Mutating a nanobody against holo-[acyl-carrier-protein] synthase

The target was bacterial holo-[acyl-carrier-protein] synthase.

Target sequence: MLHITGRVRGVGTDIVALQRIAEVCERHPRFPHRILTDAEYAYCQQGKKSFLQHLAGRFAAKEAIIKALGHKVPWRDMEILNHPSGQPYVNLTGEAAERAQGGKIHVSIAHEPTFAIAVAIWEGE

Starting nanobody, numbered sequentially along the chain: EVQLVESGGGLVQPGGSLRLSCAASGFNISFYIMSWVRQAPGKGLEWIGRIFNPSIIKYNPSLKSLVTISRDNSKNTLYLQMNSLRAEDTATYYCATLIFTPKKPGMRYWGQGTTVTVSS

In silico complex, binder last:
């Protein structure tokens, strides 16, 4: 259940085609490591969804976070993991944490066979 | 151990059809990008196409009308259907995949290939 008790300071959304992500991965084999933390990378190789579906979802979610914050931040400063329920949560470090100003980031991710969509909400203290 | 084994090649007459198979082991093909590539005698590699899932398939535009890529996840097998074959389609056909691990960038694996000869 999403719990917001502070002010909403930003909202971002993004949609990404899995074909675009597939093309980037073929051209740049290091792309997943540029986007994902080690923990995210390990998670993306588990479960029922393919690595590409998980990667596309994280990519969309991180783009949405950047839009919600209004500033570009390093990809690996944003870490999206999952509770046992499957619900995603966000850990921020470095520049991303600084831009969030002590607030929280909430994300939701949805998948289809050909694309992923994400929304991010930045909640202030 | 990742392995890709192509089969189904052979001699076929012009205008004929042939279906190639690529049996995969050591990984689940439904999780990764699978590709077909061919090499005619004395020529460079020519990309045929790739599949990630039935909704995400891309073909070499010059071959699109002649080939169909599919897979059977229950058999962990990739297929290449070729129709209206011509002498210029004579080549060794390879399947390939790009596999990611936590400690390494994406690694490309290749099969040994299966040879198709189109001749009268």
């Amino acid at each position: 259940m999403l719990h917001i008790t502070g002010r909403v300071r930003g909202v971002g959304t993004d949609i990404v085609a899995l074909q675009r992500i597939a093309e980037v991965c073929e051209r740049h084999p290091r792309f997943p490591h540029r986007i994902l933390t080690d923990a995210e990378y390990a998670y993306c190789q588990q479960g029922k969804k393919s690595f590409l579906q998980h990667l596309a979802g994280r990519f969309a979610a991180k783009e949405a976070i950047i839009k919600a914050l209004g500033h570009k931040v390093p990809w690996r400063d944003m870490e999206i993991l999952n509770h046992p329920s499957g619900q995603p949560y966000v850990n921020l470090t470095g520049e991303a944490a600084e831009r969030a100003q002590g607030g929280k980031i909430h994300v939701s991710i949805a998948h289809e066979p050909t694309f992923a969509i994400a929304v991010a909400i930045w909640e202030g203290e | 151990e990742v392995q890709l084994v192509e089969s189904g090649g052979g001699l076929v007459q012009p205008g004929g059809s042939l279906r190639l198979s690529c049996a995969a082991s050591g990984f689940n093909i439904s999780f990764y990008i699978m590709s077909w590539v061919r090499q005619a005698p004395g020529k460079g590699l020519e990309w045929i196409g790739r599949i990630f899932n039935p909704s995400i398939i891309k073909y070499n535009p010059s071959l699109k009308s002649l080939v169909t890529i599919s897979r059977d996840n229950s058999k962990n097998t990739l297929y290449l259907q070729m129709n209206s074959l011509r002498a210029e389609d004579t080549a060794t056909y390879y399947c390939a995949t790009l596999i990611f691990t936590p400690k390494k960038p994406g690694m490309r694996y290749w099969g040994q290939g299966t040879t198709v000869t189109v001749s009268s």

All structures and effects on binding described here were computed, and none was tested by experiment.

1. The first mutant combined R50N, P105Y and G106N. In the nanobody's CDR2, Arg50 had formed salt bridges with target Glu23 and Glu26. In CDR3, Pro105 had rested on target Pro29 and Arg30, and Gly106 had shared a backbone hydrogen bond with that proline. The mutant was predicted to be affinity-lowering and was dropped. It could not be placed reliably on the target. Lost charge pairing was a plausible cause, although either CDR3 mutation could have contributed.

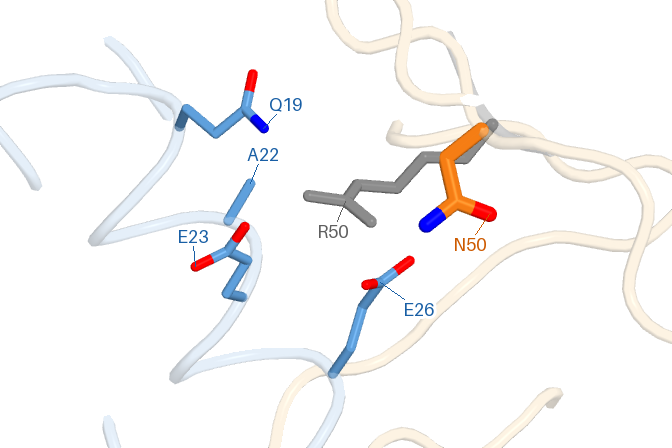
R50N overlaid on the parent's pose, with the old side chain gray, the new one orange, and target Gln19, Ala22, Glu23 and Glu26 blue. Here and below, any dashes link polar atoms that lie close in one sampled model; the text counts only contacts that most of the models share.

2. F31A, R50H and G106M came next. Phe31 in CDR1 had leaned on target Ser50, while binder Arg50 had paired with the target's two glutamates and binder Gly106 had bonded to target Pro29. This mutant was expected to bind less avidly than the parent sequence, which was kept. Its contacts were uncertain, but histidine is mostly uncharged at neutral pH and was probably a poor substitute for arginine beside acidic residues.

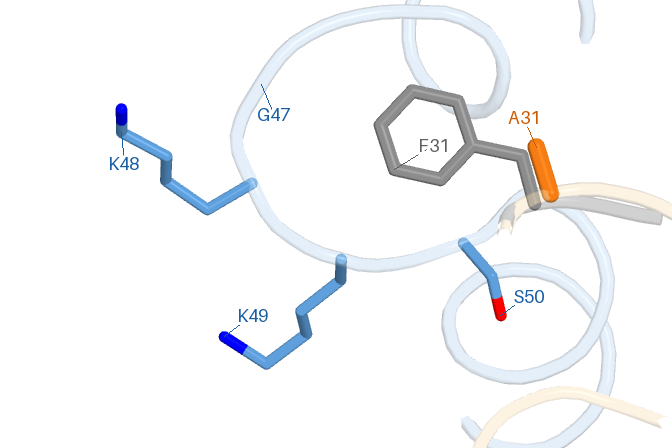
F31A overlaid on the parent's pose, near target Gly47, Lys48, Lys49 and Ser50.

3. G106L alone added a branched side chain where the binder's backbone had bonded to target Pro29. In the predictions, this mutant performed worse than the parent sequence and was set aside. No dependable binding arrangement emerged. Leucine may have been too bulky for a position lying so close to the target's backbone.

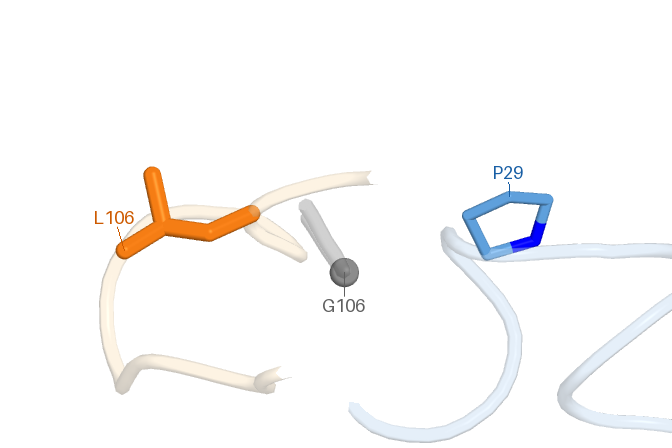
G106L overlaid on the parent's pose, beside target Pro29.

4. I33T was paired with S55G. Ile33 in CDR1 had packed against Ala22 and Glu26 on a target helix, while Ser55 in CDR2 had only grazed target Pro113 and Thr114. The pair was computed to be affinity-preserving, and the parent sequence stayed in place. The mutant's position on the target was uncertain, so contacts could not explain why the smaller side chains were tolerated.

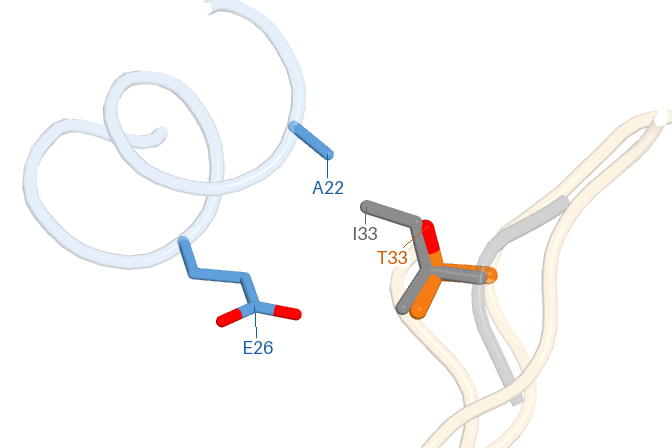
I33T with target Ala22 and Glu26.

5. This mutant carried S35K, L98Q and G106A. Ser35 in CDR1 had brushed target Glu26, Leu98 in CDR3 had packed against it, and binder Gly106 had bonded to target Pro29. Binding was predicted to be less avid than for the parent sequence, and the set was discarded. With no trustworthy model of the complex, the cause stayed open. Adding a charge and a polar amide near the bases of the loops may have disturbed their packing.

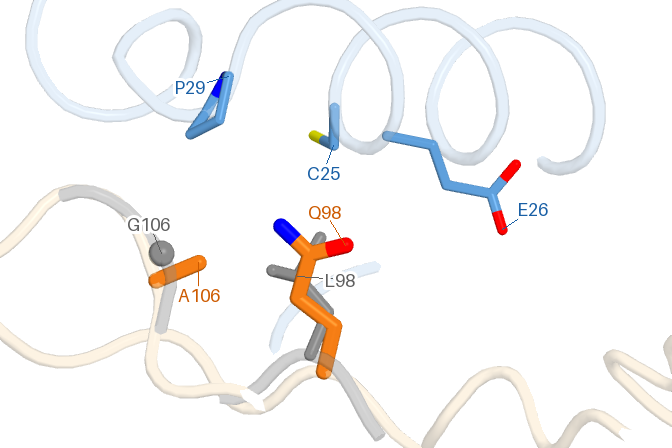
L98Q and G106A with target Cys25, Glu26 and Pro29.

6. R50N was next combined with S55L and K104T. Binder Arg50 had bridged to target Glu23 and Glu26. Binder Ser55 had scarcely reached target Pro113 and Thr114, and Lys104 in CDR3 had skimmed target His33 and Tyr41. The modeled mutant performed worse than the parent sequence and was not kept. Its placement was unresolved, but every mutant lacking Arg50 had now fallen behind, suggesting that the salt bridges mattered.

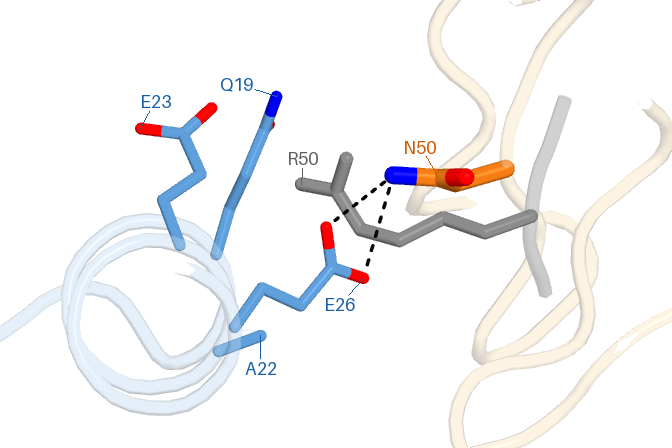
R50N with target Gln19, Ala22, Glu23 and Glu26.

7. I33V, F100V and P102L were made together. Binder Ile33 had touched target Ala22 and Glu26. In CDR3, Phe100 had nestled among target Cys25, Pro32, Tyr41 and Phe51, with a backbone hydrogen bond to Gln45. Binder Pro102 had bonded through its backbone to target His33 and rested on Tyr41 and Gln45. The prediction classed the mutant as affinity-lowering, and it was rejected. No reliable complex was obtained, though valine was plausibly too short to fill the space that the ring had occupied.

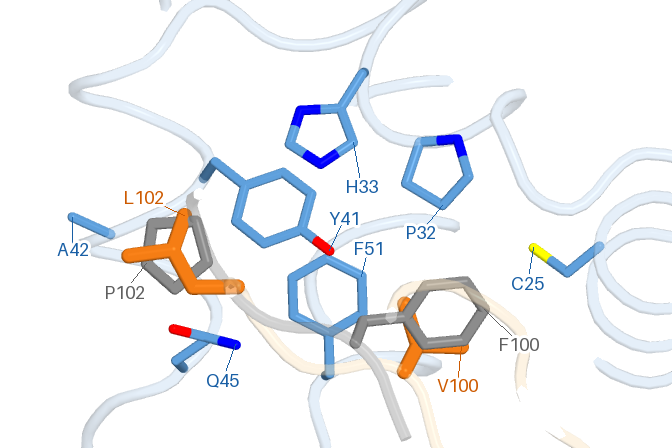
F100V and P102L with target residues including Cys25, Pro32, His33, Tyr41 and Phe51.

8. The next mutant carried F31N, I33L and T101P. Binder Phe31 had contacted target Ser50, binder Ile33 had met target Ala22 and Glu26, and the backbone of Thr101 in CDR3 had bonded to target Tyr41. The mutant was expected to bind more avidly and became the parent sequence. All those contacts persisted, and Leu33 also reached target Leu52, although binder Pro102 lost its bond to target His33 and its packing on Tyr41. Leucine's different branching may have improved the hydrophobic fit, and proline may have stiffened CDR3, but neither effect was isolated.

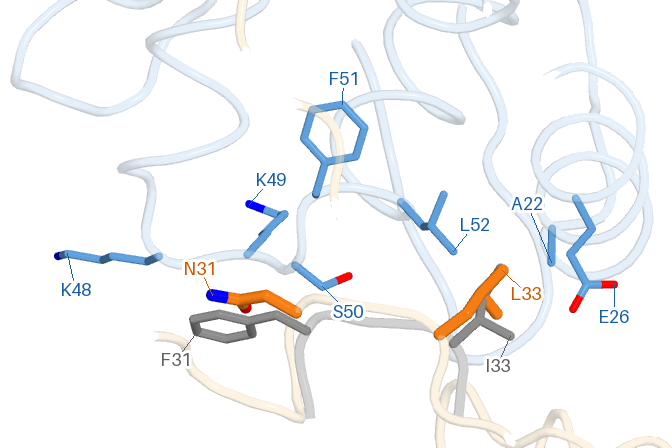
F31N and I33L with target residues including Ala22, Glu26, Ser50 and Leu52.

9. L33T, F100V and K104A shortened three side chains. Binder Leu33 had packed against target Ala22, Glu26 and Leu52, binder Phe100 had occupied the hydrophobic patch around target Pro32 and Phe51, and binder Lys104 had lightly touched target His33 and Tyr41. The mutant was predicted to perform far worse than the parent sequence and was dropped. Its binding mode was unclear, but removing nonpolar surface at two packing sites was a likely cause.

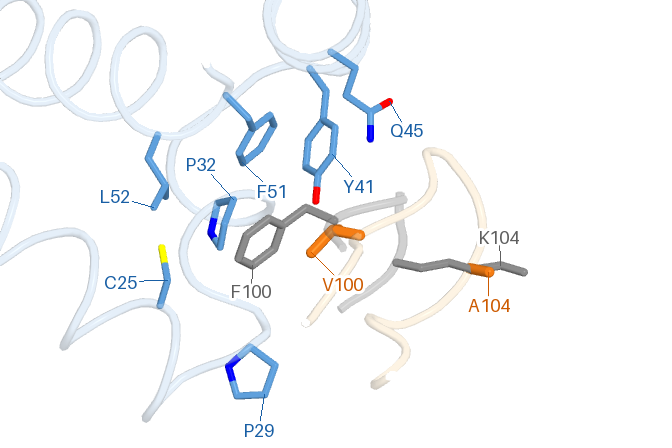
F100V and K104A overlaid on the parent's pose, with target residues including Cys25, Pro32, Tyr41 and Phe51.

10. G106A alone added a methyl group to the CDR3 residue whose backbone had bonded to target Pro29. It was computed to be affinity-enhancing and entered the parent sequence. Ala106 kept the hydrogen bond and also packed against that proline. Elsewhere, binder Arg108 gained a salt bridge to target Glu26, while binder Leu33 lost contact with target Leu52. A methyl group apparently fitted where leucine had not. This also suggested that the other mutations had held back mutant 5, although its parent sequence was different.

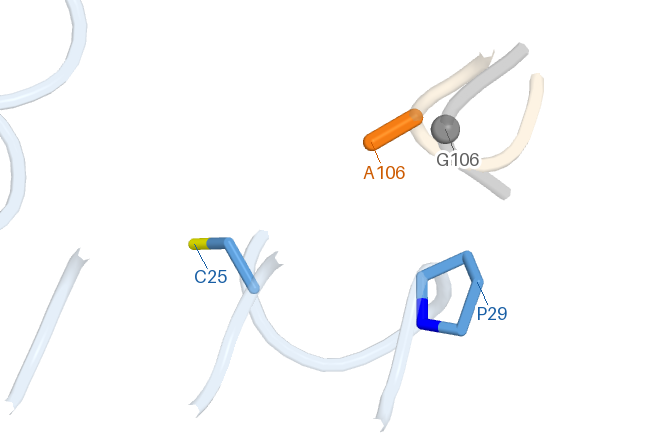
G106A with target Cys25 and Pro29.

11. F52L, S55A and I56L all lay in CDR2. Phe52 had packed against target Leu18, Ser50, Leu52 and Gln53, Ser55 had grazed target Thr114, and Ile56 had rested on target Gln19 and Thr114. The mutant was predicted to bind more avidly than the parent sequence and replaced it. Binder Leu52 kept target Leu18 and Leu52 as partners, binder Leu56 added target Leu18, and binder Ala55 stayed peripheral. Binder Leu33 also regained target Leu52. Together, the mutations may have matched the nonpolar faces of these helices more closely.

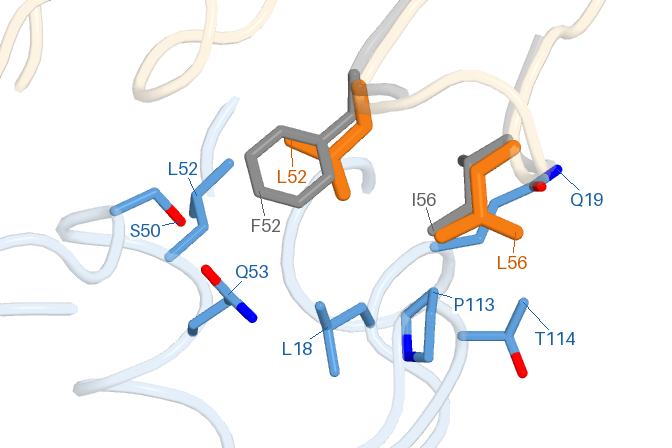
I56L and F52L with target residues including Leu18, Gln19, Leu52 and Thr114.

12. K103N, K104A and R108Y removed three positive charges from CDR3. Lys103 had brushed target His33, the backbone of Lys104 had bonded to that histidine, and Arg108 had formed a salt bridge with target Glu26. The modeled mutant performed on par with the parent sequence, which was retained. Both contacts with target His33 survived, and Tyr108 hydrogen-bonded to target Glu26. The backbone bond apparently needed no lysine side chain, and tyrosine's bond may have compensated for the lost salt bridge.

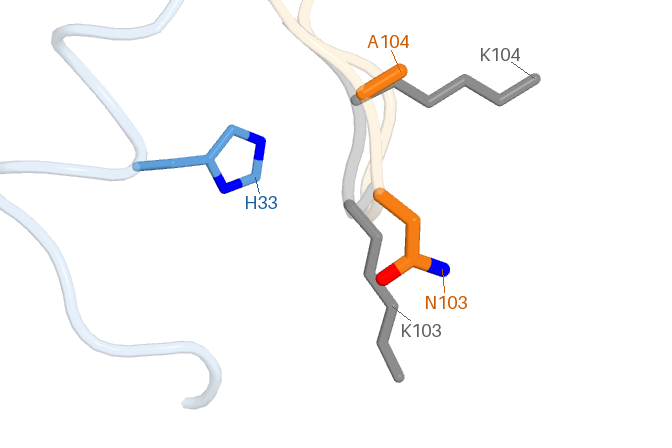
K104A and K103N with target His33.

13. L33Y, L52I and F100A followed. Binder Leu33 had touched target Ala22 and Leu52, and binder Leu52 had touched target Leu18 and Leu52. Binder Phe100 had sat among target Cys25, Pro32, Phe51 and Leu52, its backbone bonded to Tyr41 and Gln45. The prediction marked the mutant as strongly affinity-lowering, and it was discarded. Its contacts could not be assigned. Alanine probably left the hydrophobic patch uncovered, while tyrosine may have crowded the neighboring helix.

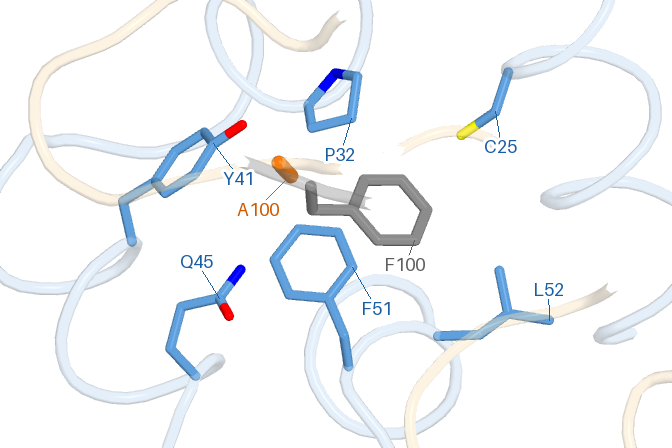
F100A with target Cys25, Pro32, Tyr41, Gln45, Phe51 and Leu52.

14. This mutant combined L56I, L98F and P102D. Binder Leu56 had packed against target Leu18, Gln19 and Thr114. In CDR3, Leu98 had contacted target Cys25, and Pro102 had just reached target Tyr41 and Gln45. The mutant was expected to bind far less avidly than the parent sequence and was rejected. Ile56 lost target Leu18, Phe98 and binder Arg50 gained packing on target Glu26, and Asp102 remained marginal. These modest shifts did not explain so large a drop. Trading a rigid proline for a charged aspartate may have unsettled CDR3.

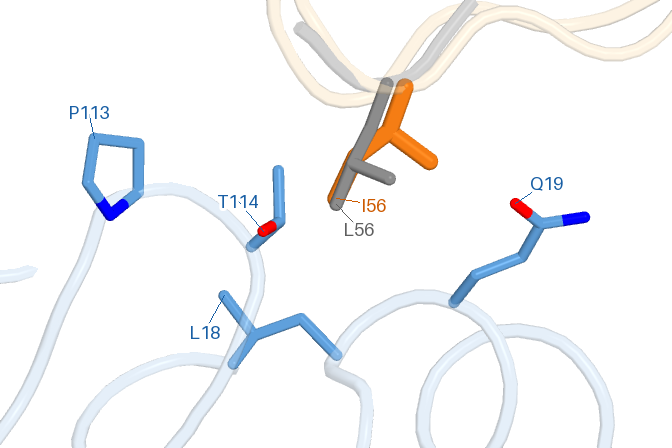
L56I with target Leu18, Gln19, Pro113 and Thr114.

15. L33M, F100L and R108A were introduced together. Binder Leu33 had met target Ala22 and Leu52, binder Phe100 had covered the target's hydrophobic patch, and binder Arg108 had paired with target Glu26. Computed performance was far worse than for the parent sequence, which stood. No convincing placement was found. Leucine may have been unable to replace a flat aromatic ring, and alanine, unlike the earlier tyrosine, offered no side-chain bond to the glutamate.

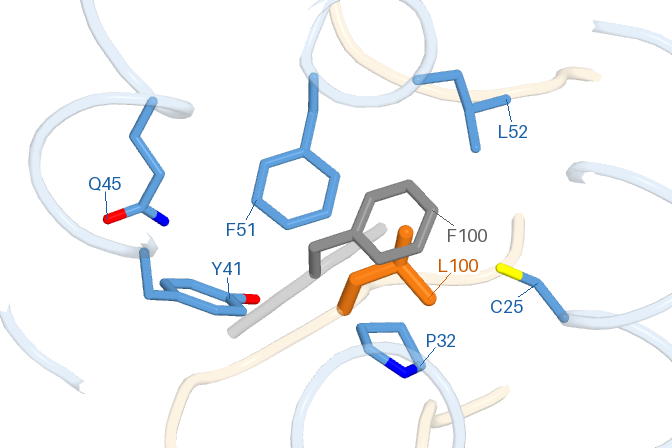
F100L with target Cys25, Pro32, Tyr41, Gln45, Phe51 and Leu52.

16. N31L was paired with P54E. Asn31 in CDR1 had rested on target Ser50, while Pro54 in CDR2 had made no lasting contact. The pair was predicted to be affinity-enhancing and joined the parent sequence. Leu31 still touched target Ser50, and Glu54 found no steady partner. Binder Leu52 exchanged its contact with target Leu52 for one with Ala22, and binder Leu98 lost target Cys25. The contacts offered no clear reason for the gain, which may have come from a change in loop shape.

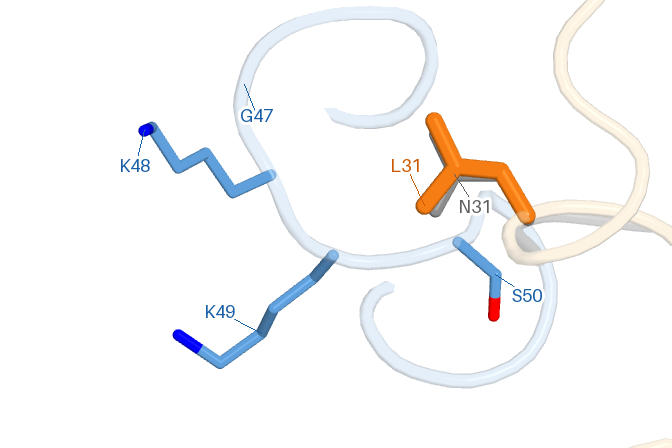
N31L with target Gly47, Lys48, Lys49 and Ser50.

17. The next mutations were L56H, K58E and F100I. In CDR2, Leu56 had lain against target Leu18, Gln19 and Thr114, and Lys58 had formed a salt bridge with target Glu23. Binder Phe100 had filled the patch around target Pro32 and Phe51. The mutant was predicted to bind far less avidly than the parent sequence and was dropped. Its orientation was uncertain. Glu58 would probably have repelled target Glu23, and both other mutations could have weakened hydrophobic packing.

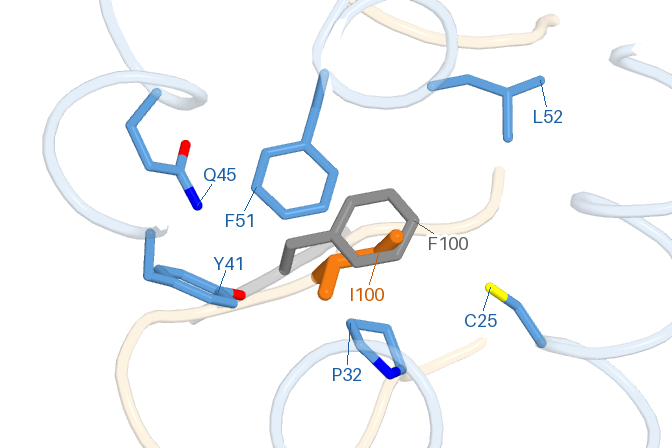
F100I with target Cys25, Pro32, Tyr41, Gln45, Phe51 and Leu52.

18. L56I, P101T and A106G restored three starting residues. Binder Leu56 had contacted target Leu18, Gln19 and Thr114. In CDR3, Pro101 had bonded to target Tyr41, and Ala106 had both bonded to and packed against target Pro29. In the predictions, the mutant performed far worse than the parent sequence and was not kept. Ile56 retained its partners and both backbone bonds survived, but Gly106 no longer packed against the proline. The salt bridges from binder Arg50 to target Glu23 and from binder Arg108 to target Glu26 disappeared, as did the bond from binder Phe100 to target Tyr41. New packing by binder Leu33, Leu98 and Phe100 apparently did not compensate. A more flexible CDR3 may have loosened the polar contacts.

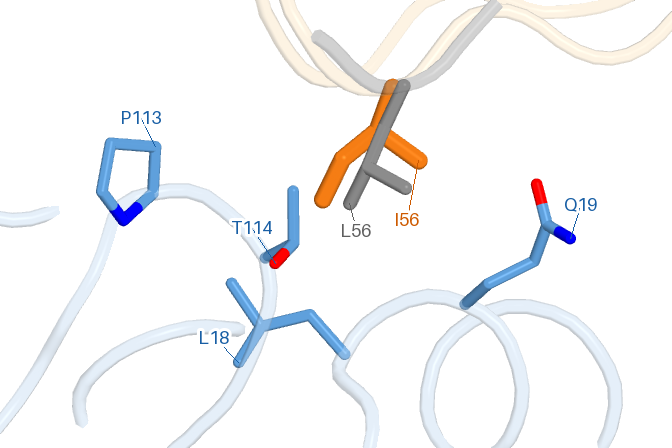
L56I with target Leu18, Gln19, Pro113 and Thr114.

The best design was mutant 16, which carried F31L, I33L, F52L, P54E, S55A, I56L, T101P and G106A relative to the starting nanobody. It was predicted to bind far better than the start, and its interface was modeled with confidence.

Final sequence: EVQLVESGGGLVQPGGSLRLSCAASGFNISLYLMSWVRQAPGKGLEWIGRILNEALIKYNPSLKSLVTISRDNSKNTLYLQMNSLRAEDTATYYCATLIFPPKKPAMRYWGQGTTVTVSS

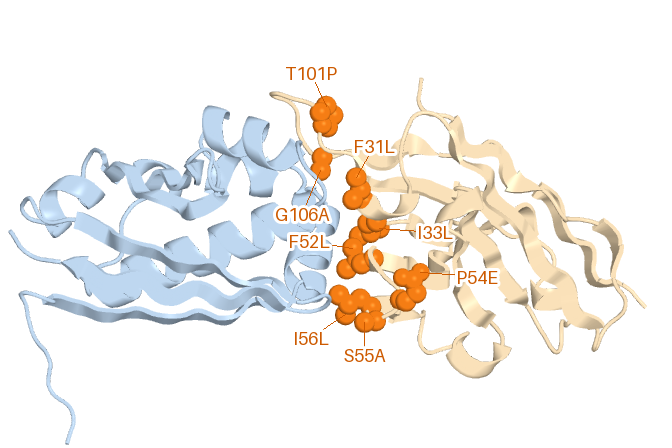
The final complex, with the target pale blue, the binder pale orange and the side chains that differ from the start as orange spheres.

For this target, the predictions favored a CDR3 with phenylalanine at position 100, set against target Cys25, Pro32, Phe51 and Leu52. Backbone hydrogen bonds tied that loop to target Pro29, His33, Tyr41 and Gln45, and binder Pro105 rested on target Pro29 and Arg30. Alanine at binder position 106 was the only gain traced to a single mutation, while proline at 101 was favored as part of a group.

The predictions also favored leucines at binder positions 31, 33, 52 and 56, facing target Ser50, Leu52, Ala22 and the surface around Leu18, respectively, though each arrived with other mutations. Positive side chains complemented the acidic residues: binder Arg50, Lys58 and Arg108 engaged the target's Glu23 and Glu26 pair, and binder Lys103 met target Asp38. Binder Asn53 added a hydrogen bond to the backbone of target Pro113. The charges at binder positions 103, 104 and 108 appeared replaceable, at least with a hydrogen-bonding residue at 108.

The changes to avoid in the binder were bulk at position 106, a smaller aliphatic residue at 100, loss of arginine at 50 and charge reversal at 58. Only the first was tested alone, so the others rested on combinations that were predicted to weaken binding.